# Side-chain replacements in a minibinder against DszE

The binder covered a patch of the bacterial protein DszE where helices, a strand and neighbouring loops present hydrophobic side chains interspersed with charged ones. The starting design, a 64-residue minibinder, lay across this patch with two helices.

Target sequence: MAKLVLINGSPSAQSRTGRLLDHFATELERDGWTVDHLALRTLPAVALLGADFAAPDLIAARERVEAAAAIIVATPVYKGAYTGLLKAFIDVLPQRALVDKSVLPIASGGTLAHYGVIDHALKPVLAALGATFTLPGLFVLDTDLKSAEAGGGFSAEILLRLESARLALGRLHGLTIRPATEADLPLRQYGS

Starting binder sequence: MSEKELKRAFERAIRAVNKVTDDMEKVLDGLDPEVKEILTSIGLDIIEKLYVLYKLLERKIEER

Modelled complex:
Amino acid sequence: MAKLVLINGSPSAQSRTGRLLDHFATELERDGWTVDHLALRTLPAVALLGADFAAPDLIAARERVEAAAAIIVATPVYKGAYTGLLKAFIDVLPQRALVDKSVLPIASGGTLAHYGVIDHALKPVLAALGATFTLPGLFVLDTDLKSAEAGGGFSAEILLRLESARLALGRLHGLTIRPATEADLPLRQYGS
Amino acid sequence: MSEKELKRAFERAIRAVNKVTDDMEKVLDGLDPEVKEILTSIGLDIIEKLYVLYKLLERKIEER
């Protein structure tokens, strides 16, 4: 079975990013992935900030990343970049942690002006870990995520973009998925 | 052009890109894994660039 780790860089337990990732994990599991959601906020903060490579929880987290064929790295945009929490975890990964893995970056932010954050901030750090091929990734506006919280479900636009990412990961790892049809997608706007 | 028409056009564009990518992969079956990686990356990149364009146009319609 193909293993995929979702690295969730949000410091919030009830994050909009986390809700998106939970939905994505459900879809990926239907595709045949064994999905491991690694919420970085659950790791010991003192060990992370102190770069305590020998801490048992950090050793275990690194082994989860090592075992994965594919990695999703997700972060809200903080100060034009990724979160400090995400960087603290990246700093305790081995130098070649992402060699031979497919990597899909996901970022969420409040303004379209930050859509370049994946290319300008996240990909350089992922490349430093040996990710010679990183998928383009997805940038998601916070307003689209807030709309899902308001009871409407995720928009068709988000769901189709997630489907495209699933198709991409499936192609790279030999998993065949069925594309969603218009009937499979929830309606975002009701008679407005 | 309405927001509904723009939204449907964007959704159709995503499906078209995925269909073309899938069809090209079938024609290229058995080719170099690097070609598969490049095809996959181009398809997703087109979709994400179309998303940016869609959100900019949506905002312009709302401003009228």

Binder helix 1 ran along the target's helical residues E157, L160, S164, L167 and R171. Helix 2 reached from target F133 and P136, past L138 and R161, to L112 and D144. Residues numbered above 100 belong to the target throughout.

All structures and binding effects described here were computed, not measured. Each variant was built on, and compared with, the best design so far, termed the reference.

## 1. Positions 18 and 56

The first variant changed N to T at position 18 and L to F at position 56. Binder N18 had hydrogen-bonded to target S164 and touched L167, while L56 lay against L112.

The pair left the binder with weaker predicted binding and was discarded. No reliable bound arrangement emerged, so the contacts could not show which replacement was responsible.

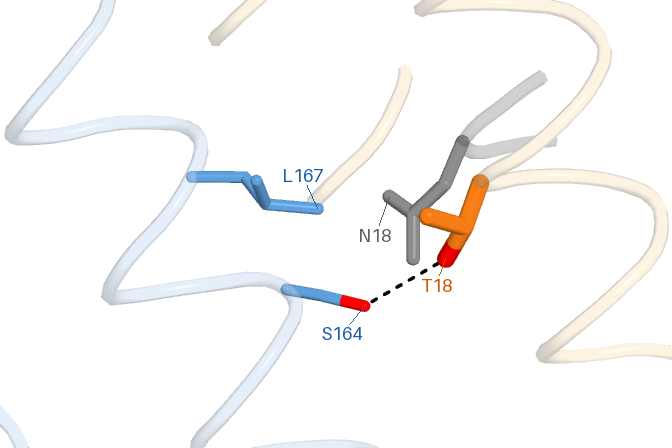
N to T at position 18 near target S164 and L167, with the old side chain gray, the new one orange and target residues blue. Here and below, any dashes link polar atoms that lie close in one sampled model; the text counts only contacts that most of the models share.

## 2. Positions 43 and 44

In helix 2, G to H at position 43 accompanied L to A at position 44. G43 had no persistent target contact, whereas L44 rested on P136 and S164.

These replacements rendered the binder less potent in prediction and were dropped. Its placement on the target was again uncertain. Lost leucine packing or crowding by histidine could each have contributed.

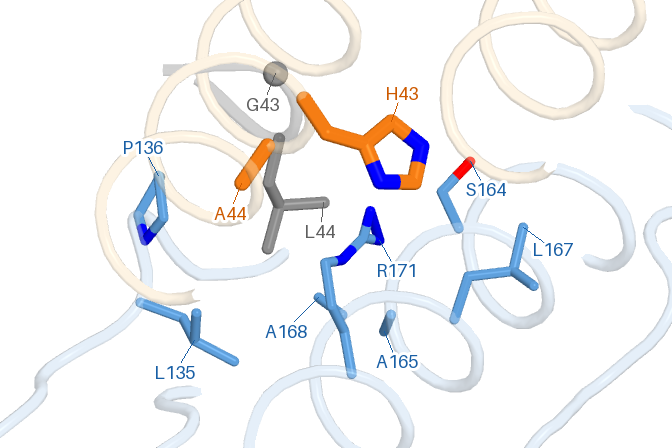
L to A at position 44 and G to H at position 43, with target P136, S164 and A168.

## 3. Position 11

E to W at position 11 replaced a helix 1 glutamate that touched target L160 and sat near the like-charged E157.

Judged against the reference, it conferred no appreciable change in predicted binding and was not retained. Tryptophan removed the like-charge pairing and contacted A156, E157, L160, L187 and Y190, yet this broader coverage brought no evident benefit.

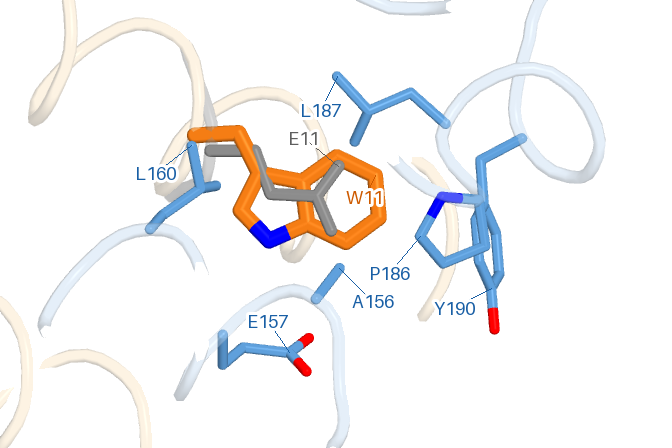
E to W at position 11, with target A156, E157, L160, L187 and Y190.

## 4. Positions 11 and 37

E to L at position 11 was combined with E to Q at position 37. E11 had lain by target L160 and E157, and E37 against F133 and L172.

Against the target, this variant was predicted to perform better than the reference, and it became the new one. L11 contacted A156, E157, L160 and L187, while Q37 kept the glutamate's partners. Removing charge from largely hydrophobic surroundings may have helped, although the tryptophan result suggested that losing E11's charge did not guarantee a gain.

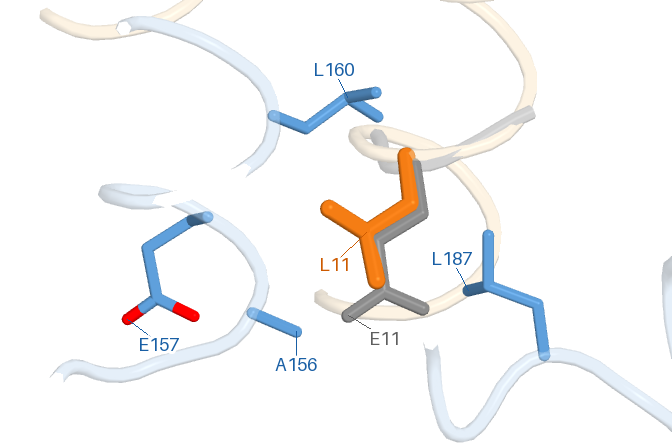
E to L at position 11, with target A156, E157, L160 and L187.

## 5. Positions 40 and 41

T to I at position 40 and S to G at position 41 altered helix 2 residues that touched target A168 and F133, respectively.

The pair left an equally good binder by prediction and was not kept. I40 additionally reached R171 and L172, but G41 only grazed F133 and P136. A packing gain and a packing loss may have cancelled.

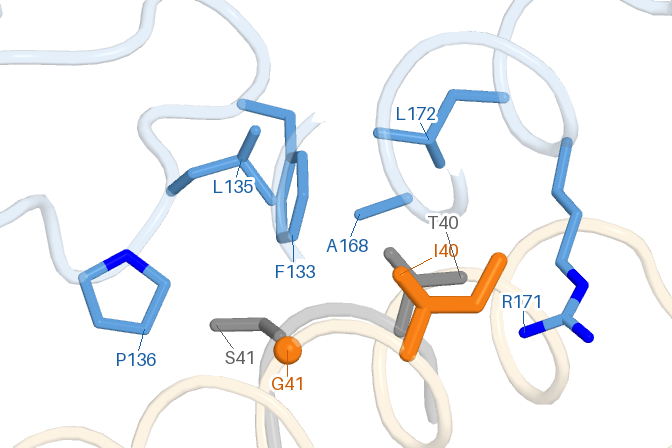
T to I at position 40 and S to G at position 41, with target F133, P136, A168, R171 and L172.

## 6. Positions 8 and 48

This variant carried R to V at position 8 and E to D at position 48. R8 made no lasting target contact; E48 lay on L138 and formed a salt bridge with R161.

The replacements rendered the binder less potent in the model and were rejected. V8 stayed off the target. D48 preserved the salt bridge and hydrogen-bonded to the F139 backbone, but no longer covered L138. Binder Y51 gained contacts with V140 and the L141 backbone, while D22 lost its salt bridge with R171. The shorter acid may have pulled the binder out of position.

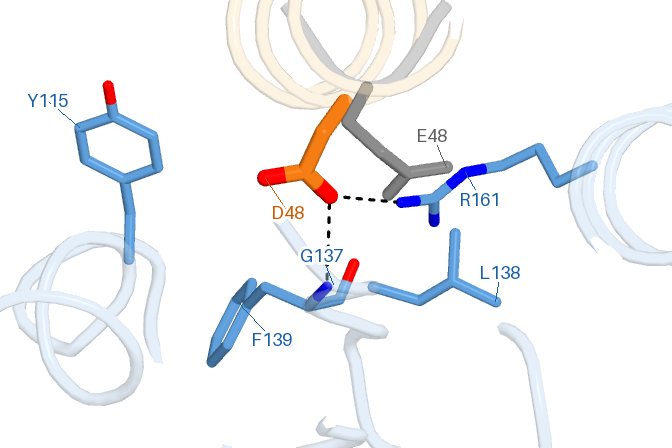
E to D at position 48, with target L138, F139 and R161.

## 7. Positions 8, 18, 40 and 45

The replacements were R to E at position 8, N to D at position 18, T to I at position 40 and D to E at position 45. R8 had no stable target partner, N18 engaged S164 and L167, T40 touched A168, and D45 touched P136.

Judged against the reference, the set conferred improved predicted binding, and all four were carried forward. E8, D18 and E45 kept their predecessors' contact patterns, including the hydrogen bond to S164. I40 extended to R171 and L172, making added hydrophobic packing a plausible contributor, though it was never tested alone.

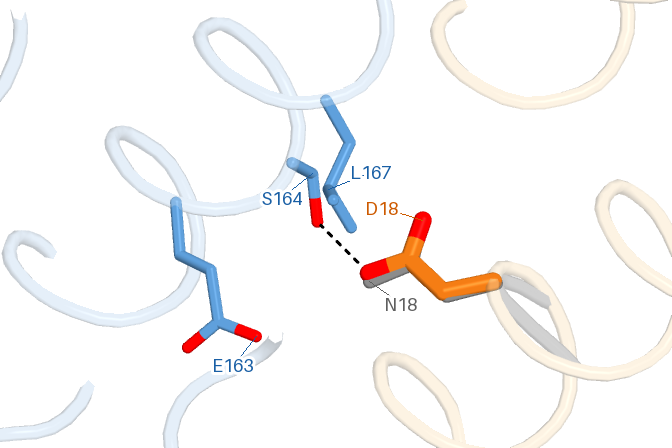
N to D at position 18, with target E163, S164 and L167.

## 8. Position 25

E to F at position 25 replaced a helix 1 residue that both lay against target R171 and formed a salt bridge with it.

The variant was predicted to outperform the reference against the target and took its place. F25 rested on R171, and binder D22 gained packing against that arginine, while D18 lost touch with L167. An aromatic ring can cover arginine's aliphatic stem or flat charged group, which was probably worth more than an exposed salt bridge.

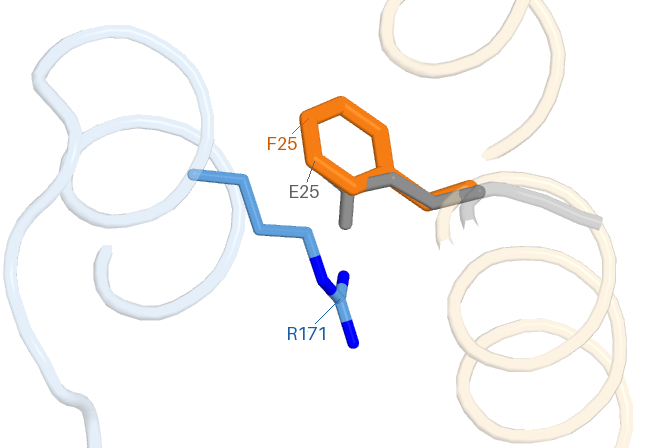
E to F at position 25, with target R171.

## 9. Positions 14 and 45

I to V at position 14 and E to D at position 45 shortened side chains that touched target L160 and P136, respectively.

The pair left predicted binding about as strong and was not adopted. Both contacts persisted, suggesting that neither depended on the extra carbon.

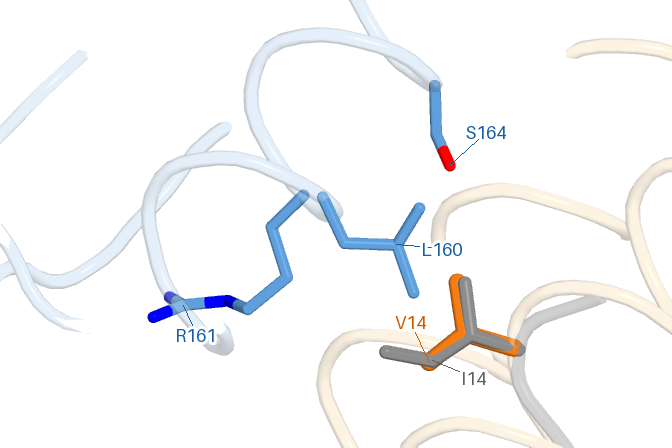
I to V at position 14, with target L160, R161 and S164.

## 10. Positions 17 and 34

V to I at position 17, in helix 1, was paired with E to K at position 34, in helix 2. Neither original residue consistently touched the target.

Together they rendered the binder more potent in prediction, and both entered the reference. Neither new residue engaged the target, although binder K7 switched its salt bridge from E157 to E149. The contacts did not explain the gain; an effect on the binder's own packing or charge was possible.

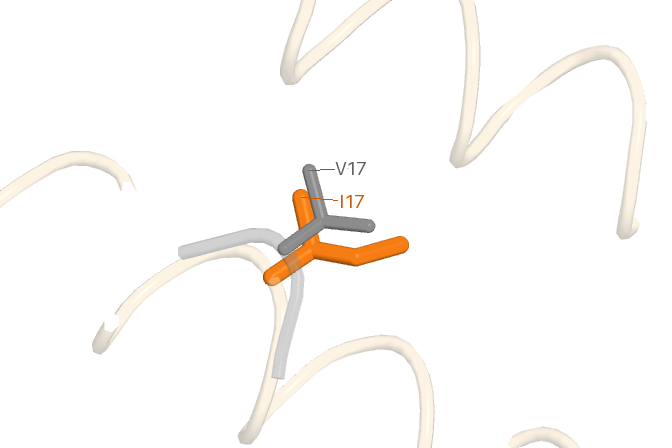
V to I at position 17, with no target residue near enough to be drawn.

## 11. Positions 15 and 45

R to Y at position 15 came with E to W at position 45. R15 had touched target E182, and E45 had touched P136.

Relative to the reference, the pair conferred diminished predicted binding and was set aside. Y15 spread over L160, A180, T181, E182 and L185, whereas W45 still reached only P136. Losing a positive charge near E182, or adding a poorly buried tryptophan, may have outweighed the added contact.

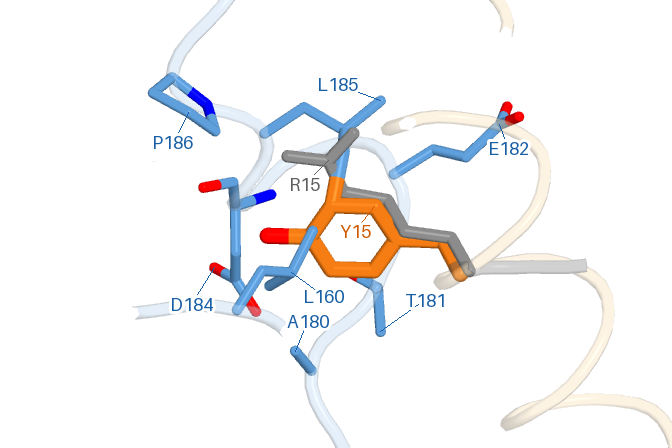
R to Y at position 15, with target L160, A180, T181, E182 and L185.

## 12. Positions 7 and 14

Helix 1 received K to R at position 7 and I to V at position 14. K7 had formed a salt bridge with target E149 and touched E157; I14 lay on L160.

Against the target, the variant's computed performance was on par with the reference, which stayed in place. Both new residues reproduced the old contacts, as expected from their similar chemistry.

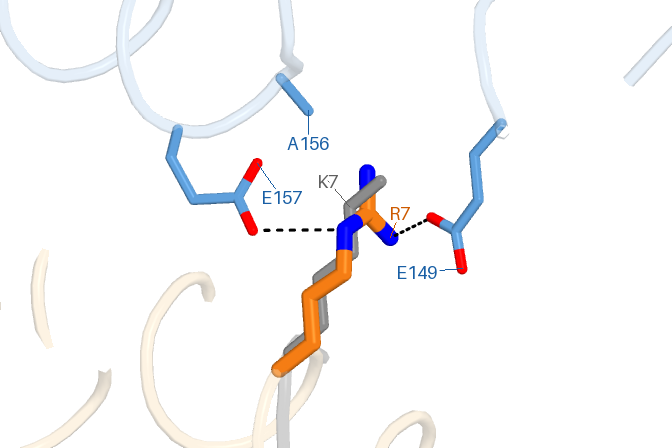
K to R at position 7, with target E149, A156 and E157.

## 13. Positions 11, 14, 37 and 51

This variant combined L to M at position 11, I to K at position 14, Q to E at position 37 and Y to R at position 51. L11 had contacted target A156, E157, L160 and L187, I14 touched L160, and Q37 touched F133. Y51 lay against L141 and R161 and hydrogen-bonded to D144.

The set left a far weaker binder by prediction and was discarded. M11 touched only L160 and P186, while E37 contacted F133 and L172. K14 formed a salt bridge with E163, and R51 with D144 and E157, but R51 also sat near the like-charged R161. Binder D18 approached the acidic E163, and K7 lost E149. Placing charges against hydrophobic L160 and L141 probably cost more than the new ion pairs returned, although no single cause was isolated.

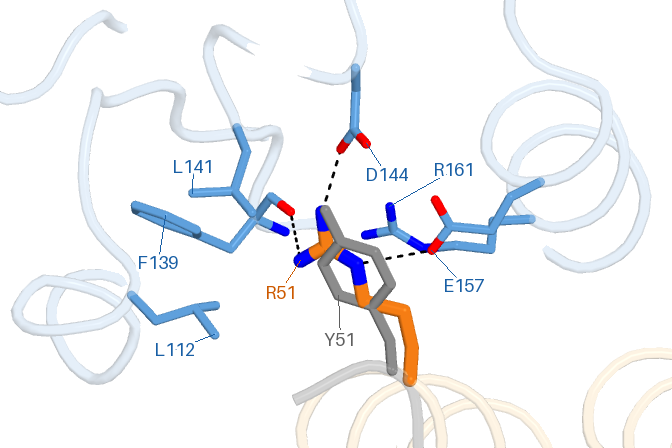
Y to R at position 51, with target F139, L141, D144, E157 and R161.

## 14. Positions 11, 25, 37 and 51

The changes were L to F at position 11, F to I at position 25, Q to A at position 37 and Y to F at position 51. L11 had occupied the patch around target L160, F25 covered R171, Q37 touched F133, and Y51 bonded to D144 beside L141 and R161.

They rendered the binder less potent in the model and were not kept. F11 exchanged L187 for Y190, while I25 and A37 retained the old partners. F51 kept its packing but lacked the hydroxyl needed for D144, and binder K7 moved from E149 to E157. Losing that hydrogen bond, or the ring over R171, could have accounted for the decline.

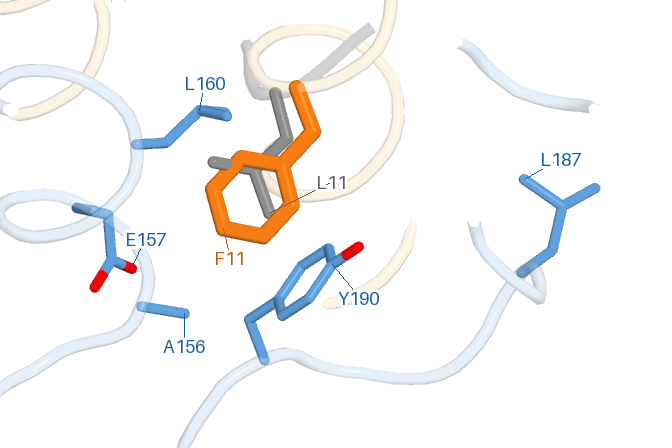
L to F at position 11, with target A156, E157, L160, L187 and Y190.

## 15. Positions 7, 18, 37 and 44

K to V at position 7 was joined by D to V at position 18, Q to A at position 37 and L to G at position 44. K7 had paired with target E149, D18 hydrogen-bonded to S164, and Q37 touched F133. L44 sat among L135, P136, S164 and A168.

Judged against the reference, the set conferred greatly diminished predicted binding and was dropped. V7 touched Y190 instead, V18 met S164 without a hydrogen bond, A37 remained on F133, and G44 scarcely reached P136. Lost polar bonds and the space vacated by leucine probably combined, and glycine may also have destabilized helix 2.

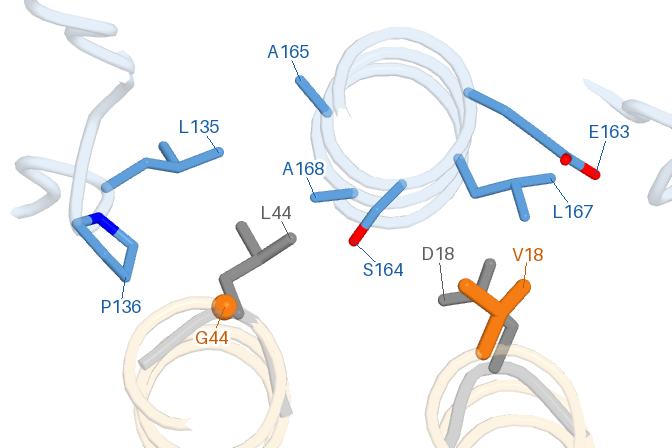
L to G at position 44 and D to V at position 18, with target L135, P136, S164, L167 and A168.

## 16. Position 14

I to V at position 14 was made alone, shortening the side chain that rested on target L160.

The variant was predicted to perform on par with the reference, so isoleucine stayed. V14 still touched L160, although binder L11 lost contact with L187. Either branched hydrophobic residue appeared sufficient here.

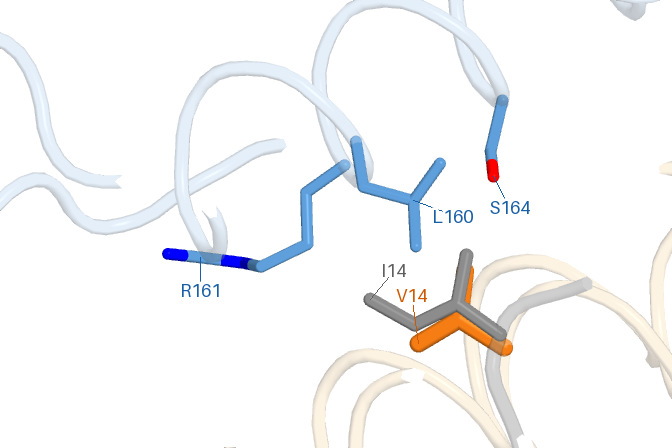
I to V at position 14, with target L160, R161 and S164.

## 17. Positions 22 and 48

D to H at position 22 accompanied E to L at position 48. D22 had formed a salt bridge with target R171; E48 formed one with R161 and lay on L138.

The pair left the binder far weaker in prediction and was rejected. H22 hardly reached R171, and L48 only brushed P136, G137 and F139. Binder K7 lost E149, Y54 lost its hydrogen bond to E157, and E45 approached the like-charged D119. Depriving both arginines of these acidic partners probably unsettled the wider interface.

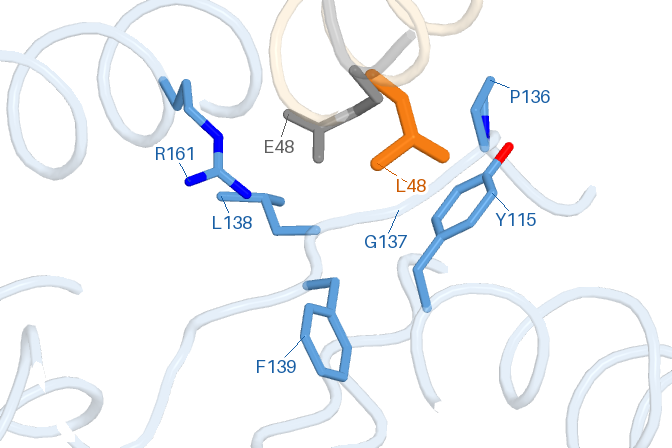
E to L at position 48, with target P136, G137, L138, F139 and R161.

## The best design and the target's preferences

The best design was variant 10, which accumulated the replacements from variants 4, 7, 8 and 10. It was predicted to bind far better than the starting design, with a confidently modelled interface.

Final binder sequence: MSEKELKEAFLRAIRAIDKVTDDMFKVLDGLDPKVKQILISIGLEIIEKLYVLYKLLERKIEER

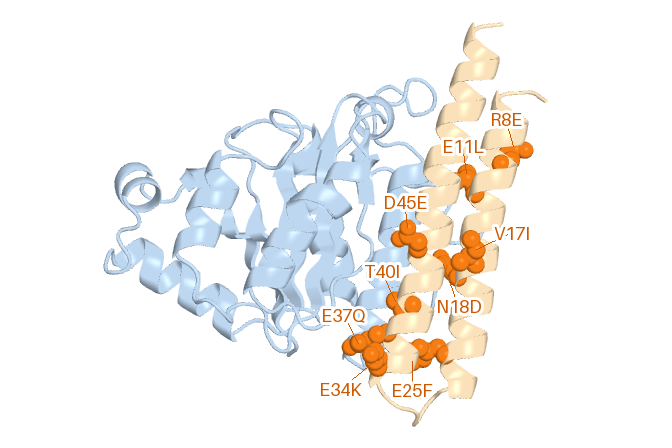
The final complex, with the target pale blue, the binder pale orange and side chains differing from the start shown as orange spheres.

The predictions favored a hydrophobic core of contacts: leucine at binder position 11 and isoleucine or valine at 14 over target L160, with isoleucine at 40 and leucine at 44 around A168. Target R171 was best served by phenylalanine at 25 together with aspartate at 22. The favored polar contacts were glutamate at 48 for R161, tyrosine at 51 for D144, a hydrogen-bonding residue such as aspartate at 18 for S164, and lysine or arginine at 7 for E149.

Most of these preferences were inferred from combined replacements. With that caveat, the predictions argued against shrinking L44, shortening or neutralizing E48, replacing Y51, introducing charge at 14, and adding large aromatic residues at 11, 15 or 45 merely to enlarge the contact surface.